# Substitutions in a nanobody against the chaperone NapD

The target was the chaperone NapD from *Saccharophagus degradans*.

Target sequence: MIQIQQAQEPVHITSFILLVQHGFAEKILRAYANNPDIEICQTEQPEKLLVLAEAEDTQRIRDYMDEFAATEGVISTTLVYHHAESESALREAL

Starting nanobody, numbered sequentially along the chain: QVQLQESGGGLVQAGGSLRLSCAASGSISSDADWGWYRQAPGKQREFVAISMEDDTLYAGSVKGRFTISRDNAKNTVYLQMNSLEPEDTAVYYCNVDADGKSYWGQGTQVTVSA

Predicted complex (target, then binder):
Amino acid sequence: MIQIQQAQEPVHITSFILLVQHGFAEKILRAYANNPDIEICQTEQPEKLLVLAEAEDTQRIRDYMDEFAATEGVISTTLVYHHAESESALREAL
Amino acid sequence: QVQLQESGGGLVQAGGSLRLSCAASGSISSDADWGWYRQAPGKQREFVAISMEDDTLYAGSVKGRFTISRDNAKNTVYLQMNSLEPEDTAVYYCNVDADGKSYWGQGTQVTVSA
Repeated sequence: MIQIQQAQEPVHITSFILLVQHGFAEKILRAYANNPDIEICQTEQPEKLLVLAEAEDTQRIRDYMDEFAATEGVISTTLVYHHAESESALREAL
Repeated sequence: QVQLQESGGGLVQAGGSLRLSCAASGSISSDADWGWYRQAPGKQREFVAISMEDDTLYAGSVKGRFTISRDNAKNTVYLQMNSLEPEDTAVYYCNVDADGKSYWGQGTQVTVSA
């Protein structure tokens, strides 16, 4: 059976930058430390965080961006990169 | 090895209040992070609130309505949920991050009817 992936949508890989108020970067990192779909990395600028997110579709990406924009201490969110990738292509690249 | 047990969920009308509790089976260091997260049907798990040793952070959708607190002597974290709306309907999960390890509870259902 070659239909195993028909039950799932493509994986969307998105990155965006959070600009945060002074003193909030560590709190935000810790709030998301154990979320399997979200990775947050510090950049050279301590008030800018890079978020990497995996999602099933574009609506879930927008939901993530809305969630971050509403989070205490977040000044802005800026989409940097969005790519829809099939699971086969993602597996091959790894 | 730590086990977490959430309680306090249930059915409530919009505008109502609930208090969730999450107790750990063993002693948890005072510098641990305790958090609440929730997942509604068909959505991803989202952050609600985190209590750190000297600080807290809330999701914007719950700030001013929800209050996280903890009792280190009882190894328990609480979430006081006020002014509940149907959009708060979800399974609520407790998380503890202590000594480099992350623990999750099995969740408690909160249902807010219109």

All structures and binding outcomes here were predicted in silico, not measured.

## Step 1: Ser102Asn

With Ser102Asn in CDR3, the binder's affinity was predicted to rise. Serine had hydrogen-bonded to Asn34, in a target loop. Asparagine kept that bond and also packed against Asn34, while the binder's Asn95 gained a hydrogen bond to the same residue. The larger polar side chain probably fitted this site more closely. The variant became the parent sequence.

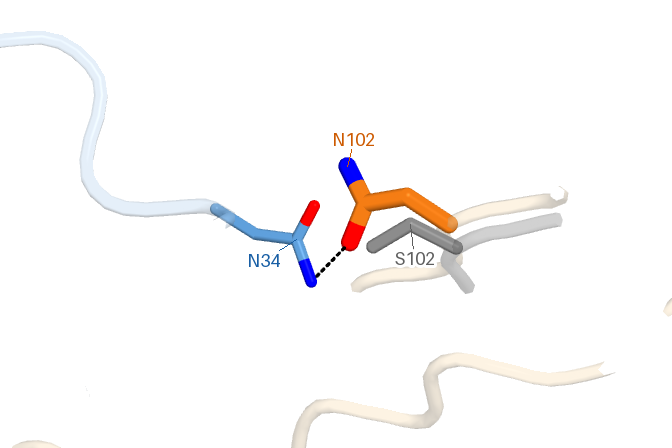
Ser102Asn beside target Asn34, with the old side chain in gray, the new one in orange and the target in blue. Each close-up shows one of several predicted models, with close polar atoms joined by dashes; the discussion ignores those that don't recur across predictions.

## Step 2: Asn102Ile

Predicted affinity after Asn102Ile stood below that of the parent sequence. Isoleucine still lay against target Asn34 but could not hydrogen-bond to it, and the binder's Asp97 lost its bond to Asn34 too. Nonpolar contact alone seemed a poor match for the target's amide, and Asn102 stayed.

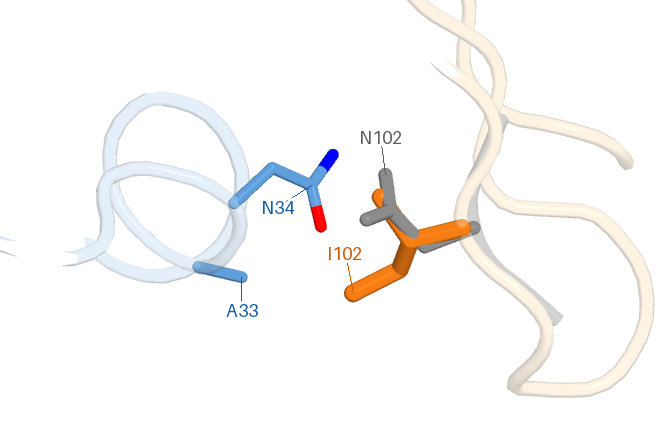
Asn102Ile with target Ala33 and Asn34.

## Step 3: Asp55Met

Asp55Met, in CDR2, sharply weakened predicted binding. Aspartate had rested against Lys27, on a target helix, and formed a salt bridge with it. The methionine variant could not be placed reliably on the target, plausibly because a neutral side chain left that lysine without its partner. Asp55 was retained.

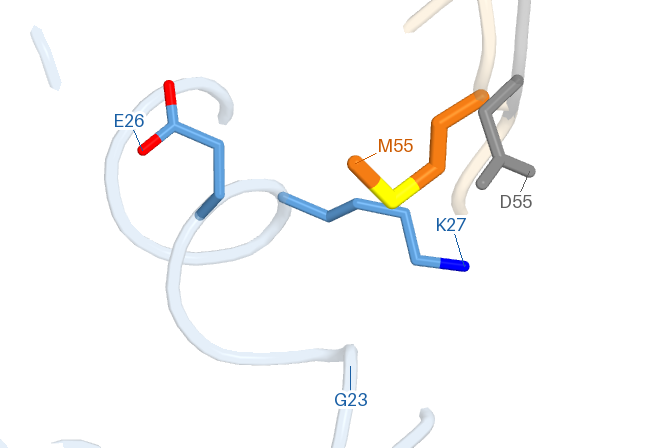
Asp55Met laid onto the earlier design's pose, with target Gly23, Glu26 and Lys27.

## Step 4: Asp97Arg

Asp97Arg, in CDR3, made the binder a stronger predicted partner for NapD. Aspartate's hydrogen bond to target Asn34 gave way to arginine packing against target Ala33. The binder's framework Tyr37 now both touched and hydrogen-bonded to Asn34. The benefit may have come from arginine's longer reach and this rearrangement around the loop. The substitution was carried forward.

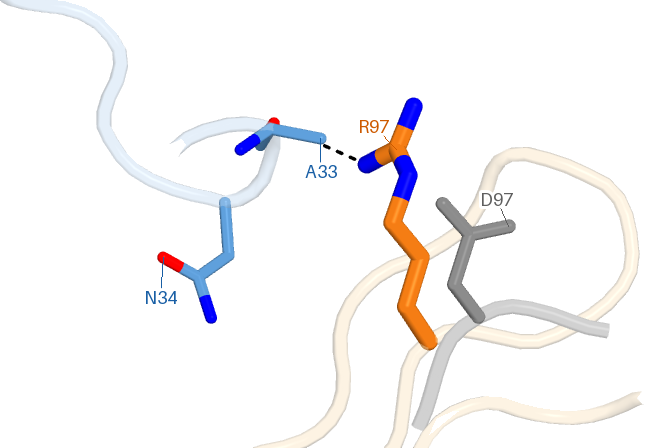
Asp97Arg with target Ala33 and Asn34.

## Step 5: Leu57Pro

When the binder carried Leu57Pro in CDR2, its computed affinity fell steeply. Leucine had nestled among the target's Phe24, Lys27, Ile28 and Glu72, and with proline no dependable binding arrangement emerged. The short ring probably could not fill this partly hydrophobic site and may have distorted the backbone. The parent sequence was kept.

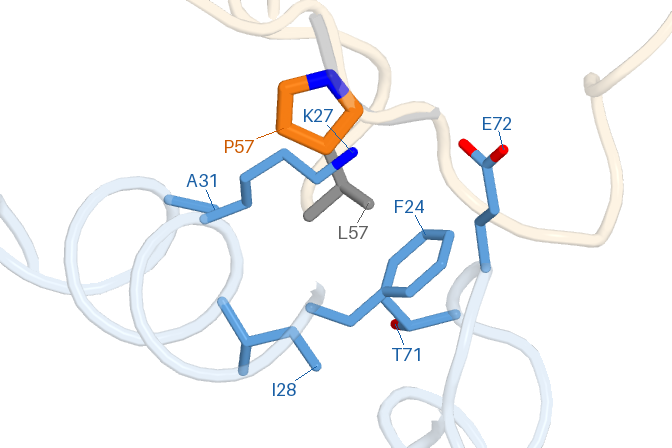
Leu57Pro overlaid on the earlier design's pose, with target Phe24, Lys27, Ile28, Ala31, Thr71 and Glu72.

## Step 6: Arg97Phe

Modelled affinity after Arg97Phe was far below the parent's. Arginine had lain against target Ala33, whereas phenylalanine made no consistent contact. The binder's Tyr37 lost its hold on target Asn34, and its Phe47 lost a backbone hydrogen bond to target Glu67. A rigid nonpolar ring apparently could not stand in for a flexible polar chain, so Arg97 remained.

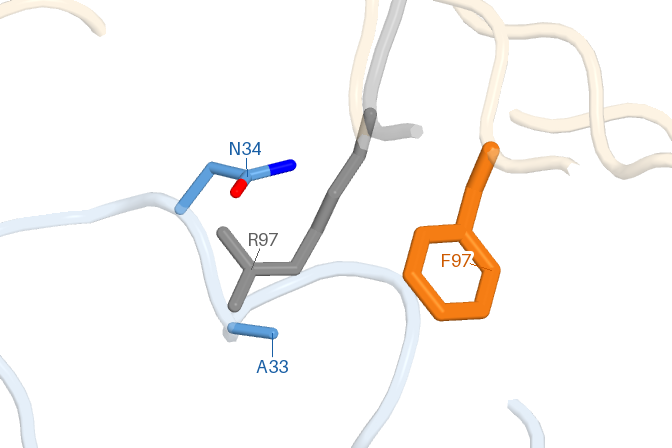
Arg97Phe with target Ala33 and Asn34.

## Step 7: Arg97Pro

The predicted effect of Arg97Pro was to weaken binding greatly. Proline gave up the contact with target Ala33 and only grazed target Asn34. It lacked arginine's reach and, like phenylalanine, had no polar side-chain group to offer the loop, which may explain the loss. It was discarded.

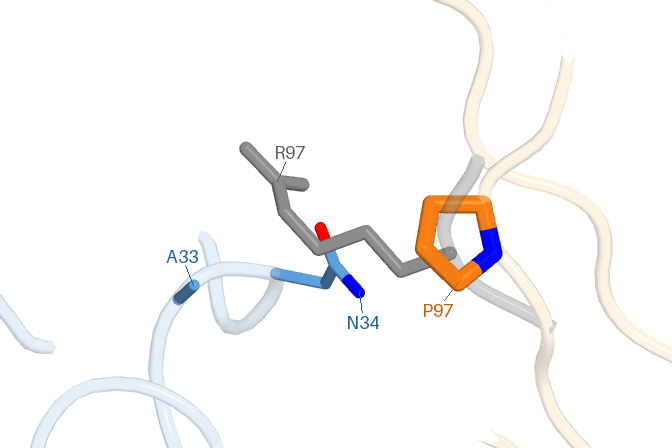
Arg97Pro with target Ala33 and Asn34.

## Step 8: Met52Leu

Met52Leu, in CDR2, rendered the binder more potent in predicted binding. Both side chains packed against target Lys27 and Arg30. Elsewhere, the binder's Gln44 gained a hydrogen bond to the backbone of target Arg60, and its Phe47 lost contact with target Tyr32. Less flexible leucine may have settled better on the aliphatic stems of Lys27 and Arg30, though the contacts gave no clear cause. Leu52 joined the parent sequence.

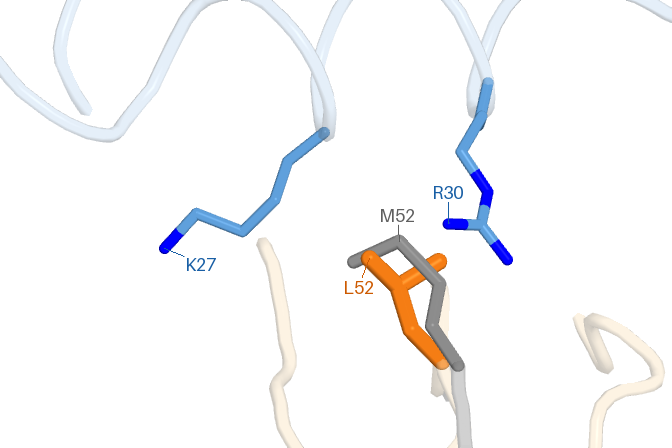
Met52Leu with target Lys27 and Arg30.

## Step 9: Leu57Ile

With Leu57Ile, affinity was expected to drop sharply. In the current parent, leucine touched target Phe24, Lys27, Ile28, Thr71 and Glu72, but the isoleucine variant had no well-defined position on NapD. Since the two residues share size and hydrophobicity, isoleucine's branching next to the backbone was the likely problem. Leu57 stayed.

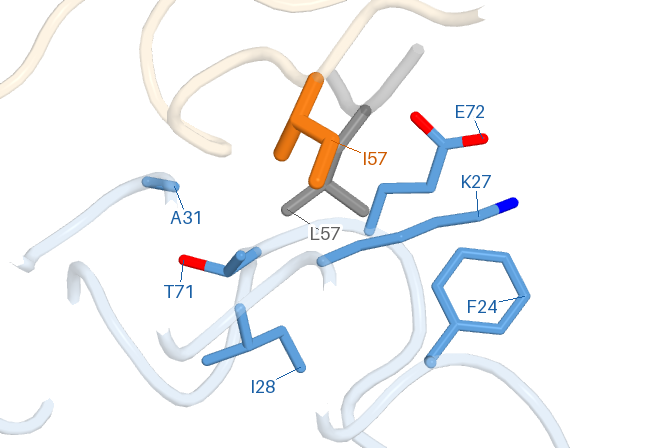
Leu57Ile with target Phe24, Lys27, Ile28, Ala31, Thr71 and Glu72.

## Step 10: Asn95Arg

Computed affinity after Asn95Arg, in CDR3, stood far below that of the parent sequence. Asparagine had touched and hydrogen-bonded to target Asn34, while arginine bonded instead to the backbone of target Arg30, Ala31 and Ala33. The binder's Asp33 gained packing on Arg30 and its Arg97 a bond to Asn34, but its Tyr37 let go of Asn34 and its Gln44 of target Arg60. The bulky side chain probably disrupted the existing network, and it was not kept.

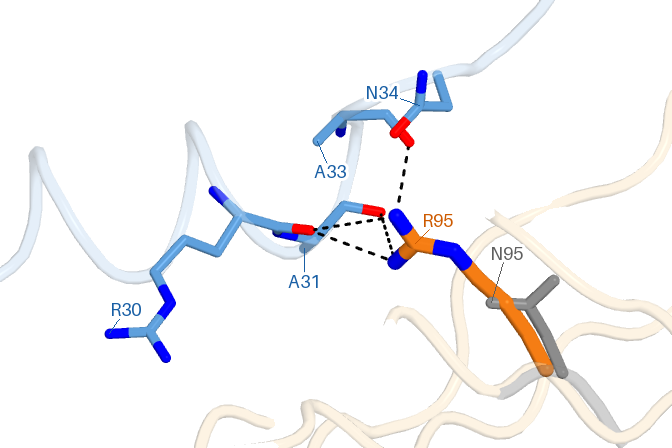
Asn95Arg with target Arg30, Ala31, Ala33 and Asn34.

## Step 11: Leu57Asp

Leu57Asp severely weakened modelled binding, and no trustworthy complex was obtained. It put a short, negatively charged side chain where leucine had met target Phe24 and Ile28, close to the acidic target Glu72. Lost hydrophobic packing and charge repulsion could both have contributed. The parent sequence was unchanged.

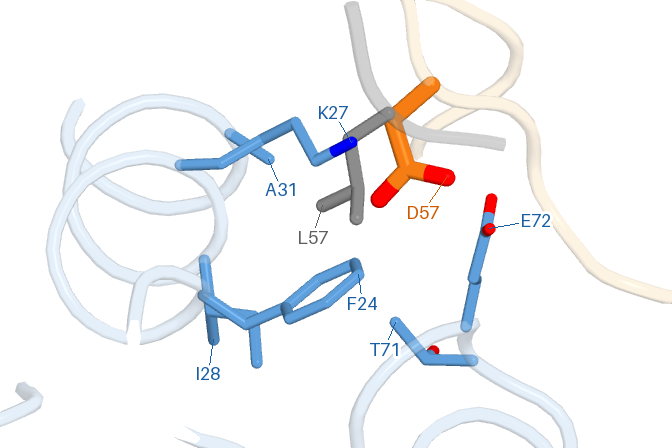
Leu57Asp with target Phe24, Lys27, Ile28, Ala31, Thr71 and Glu72.

## Step 12: Asp33Glu

Asp33Glu, in CDR1, left the binder far less potent in predicted binding. Aspartate had formed a salt bridge with Arg30 on the target helix. Glutamate preserved the charge, yet the variant's placement on the target became uncertain. This suggested that the site had little tolerance for an extra methylene group. The binder kept Asp33.

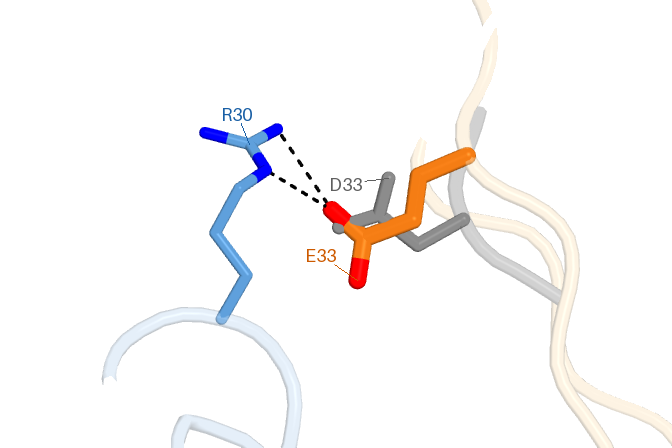
Asp33Glu with target Arg30.

## Step 13: Ile50Leu

With Ile50Leu in CDR2, predicted affinity held about steady. Leucine packed against target Arg30 and Ala31 just as isoleucine had, so this patch of helix appeared to accept either branching pattern. With no clear gain, Ile50 remained in the parent sequence.

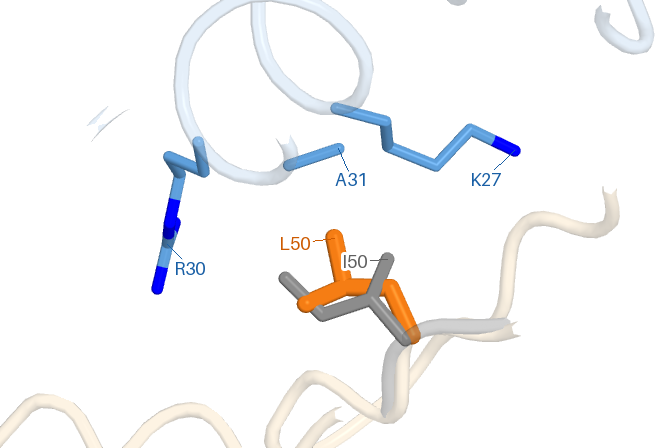
Ile50Leu with target Lys27, Arg30 and Ala31.

## Step 14: Tyr58Trp

Expected affinity after Tyr58Trp, in CDR2, fell far short of the parent's. Both residues hydrogen-bonded to target Glu72 through their backbone. Farther away, the binder's Gln44 and Arg97 lost their bonds to the backbone of target Arg60 and Ala33, respectively. The larger ring may have shifted the binder, but the local contacts did not explain the drop. Tyr58 was retained.

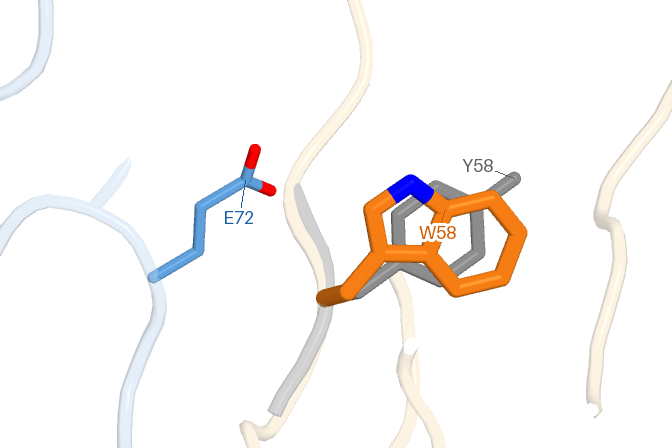
Tyr58Trp with target Glu72.

## Step 15: Leu57Phe

Leu57Phe weakened predicted binding, though less than the earlier substitutions there. Phenylalanine kept leucine's contacts with target Phe24, Lys27, Ile28 and Thr71, and exchanged target Glu72 for Ala31. The binder's Phe47 regained contact with target Tyr32, but hydrogen bonds from binder Gln44, Phe47 and Thr56 to target Arg60, Glu67 and Lys27, respectively, disappeared. The ring seemed suitably hydrophobic but too bulky, and Leu57 stayed.

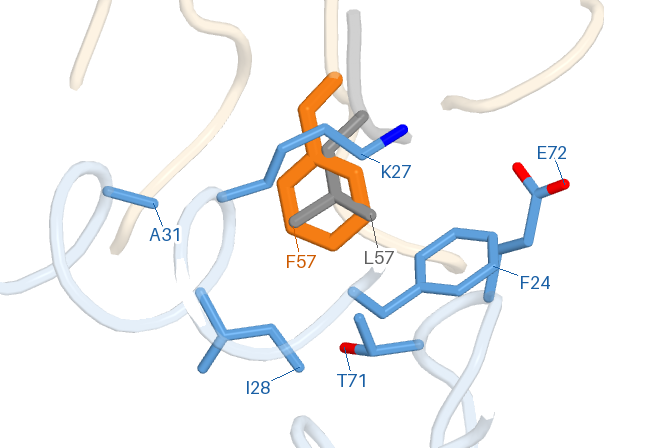
Leu57Phe with target Phe24, Lys27, Ile28, Ala31, Thr71 and Glu72.

## Step 16: Asn95Ser

Asn95Ser made the binder neither appreciably stronger nor weaker in predicted binding. Serine kept the hydrogen bond to target Asn34 without asparagine's packing, and the binder's Arg97 lost its bond to the backbone of target Ala33. A small polar residue able to bond to Asn34 seemed sufficient here. The parent sequence kept Asn95.

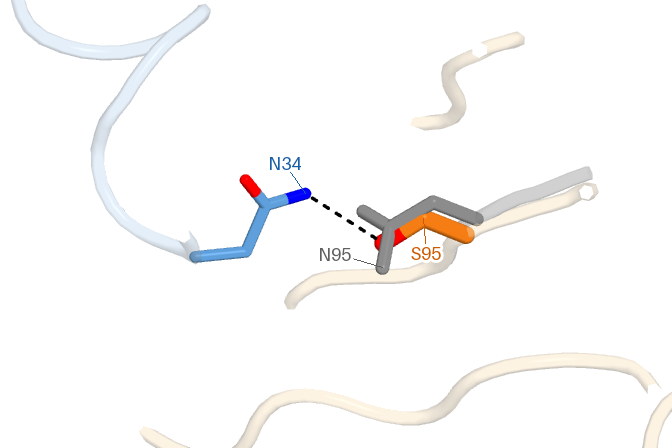
Asn95Ser with target Asn34.

## Step 17: Ile50Pro

When the binder carried Ile50Pro, its computed affinity fell heavily. Isoleucine had covered target Arg30 and Ala31, whereas the proline variant yielded no credible bound structure. Proline probably reduced that packing and, lacking a backbone NH, may have disturbed the strand leading into the CDR2 turn. It was not adopted.

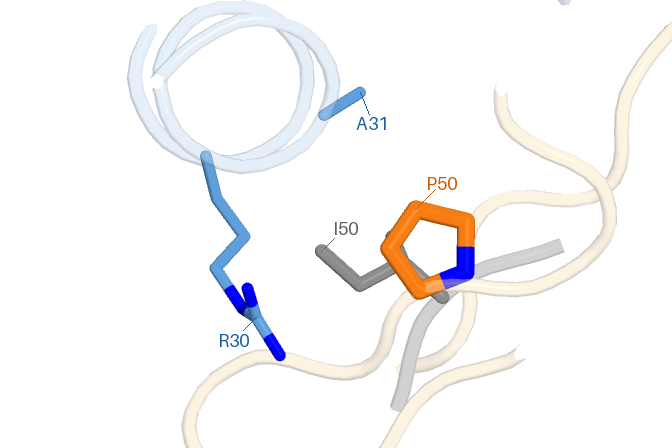
Ile50Pro with target Arg30 and Ala31.

## Final design and what NapD favored

The best design came from step 8 and carried Met52Leu + Asp97Arg + Ser102Asn. It was predicted to bind far better than the starting nanobody, and its interface was modelled with confidence.

Final sequence: QVQLQESGGGLVQAGGSLRLSCAASGSISSDADWGWYRQAPGKQREFVAISLEDDTLYAGSVKGRFTISRDNAKNTVYLQMNSLEPEDTAVYYCNVRADGKNYWGQGTQVTVSA

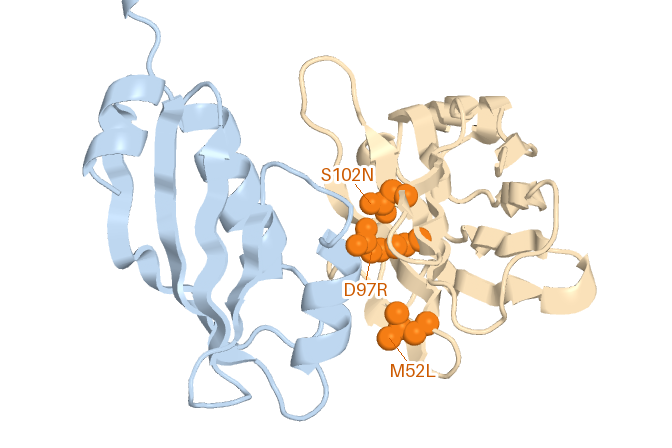
The final complex, with the target in pale blue, the binder in pale orange and the side chains that differ from the start as orange spheres.

Along the target helix bearing Lys27 and Arg30, the predictions favored aspartates at binder positions 55 and 33 to pair with those charges. Between them, they favored aliphatic packing from leucine at 52 and isoleucine or leucine at 50. At binder position 57, facing target Phe24 and Ile28, leucine outperformed every replacement tried.

At the target's Ala33 and Asn34 loop, the predictions favored polar binder residues: asparagine or serine at 95, arginine at 97 and asparagine at 102, although Asn102 only packed against Asn34 in the final model. The binder's Tyr58 bonded to target Glu72 through its backbone. Untested framework residues added support, with binder Tyr37 and Trp104 on target Asn34, binder Gln44 on target Arg60 and Tyr64, and binder Lys63 salt-bridged to target Glu72.

In the binder, the predictions argued against removing the charge at 55, lengthening the acid at 33, placing nonpolar residues at 97 or 102, adding bulk at 57, 58 or 95, and introducing proline at 50, 57 or 97. Even swaps as conservative as Leu57Ile and Asp33Glu carried large predicted costs, so shape appeared to matter as much as chemical class.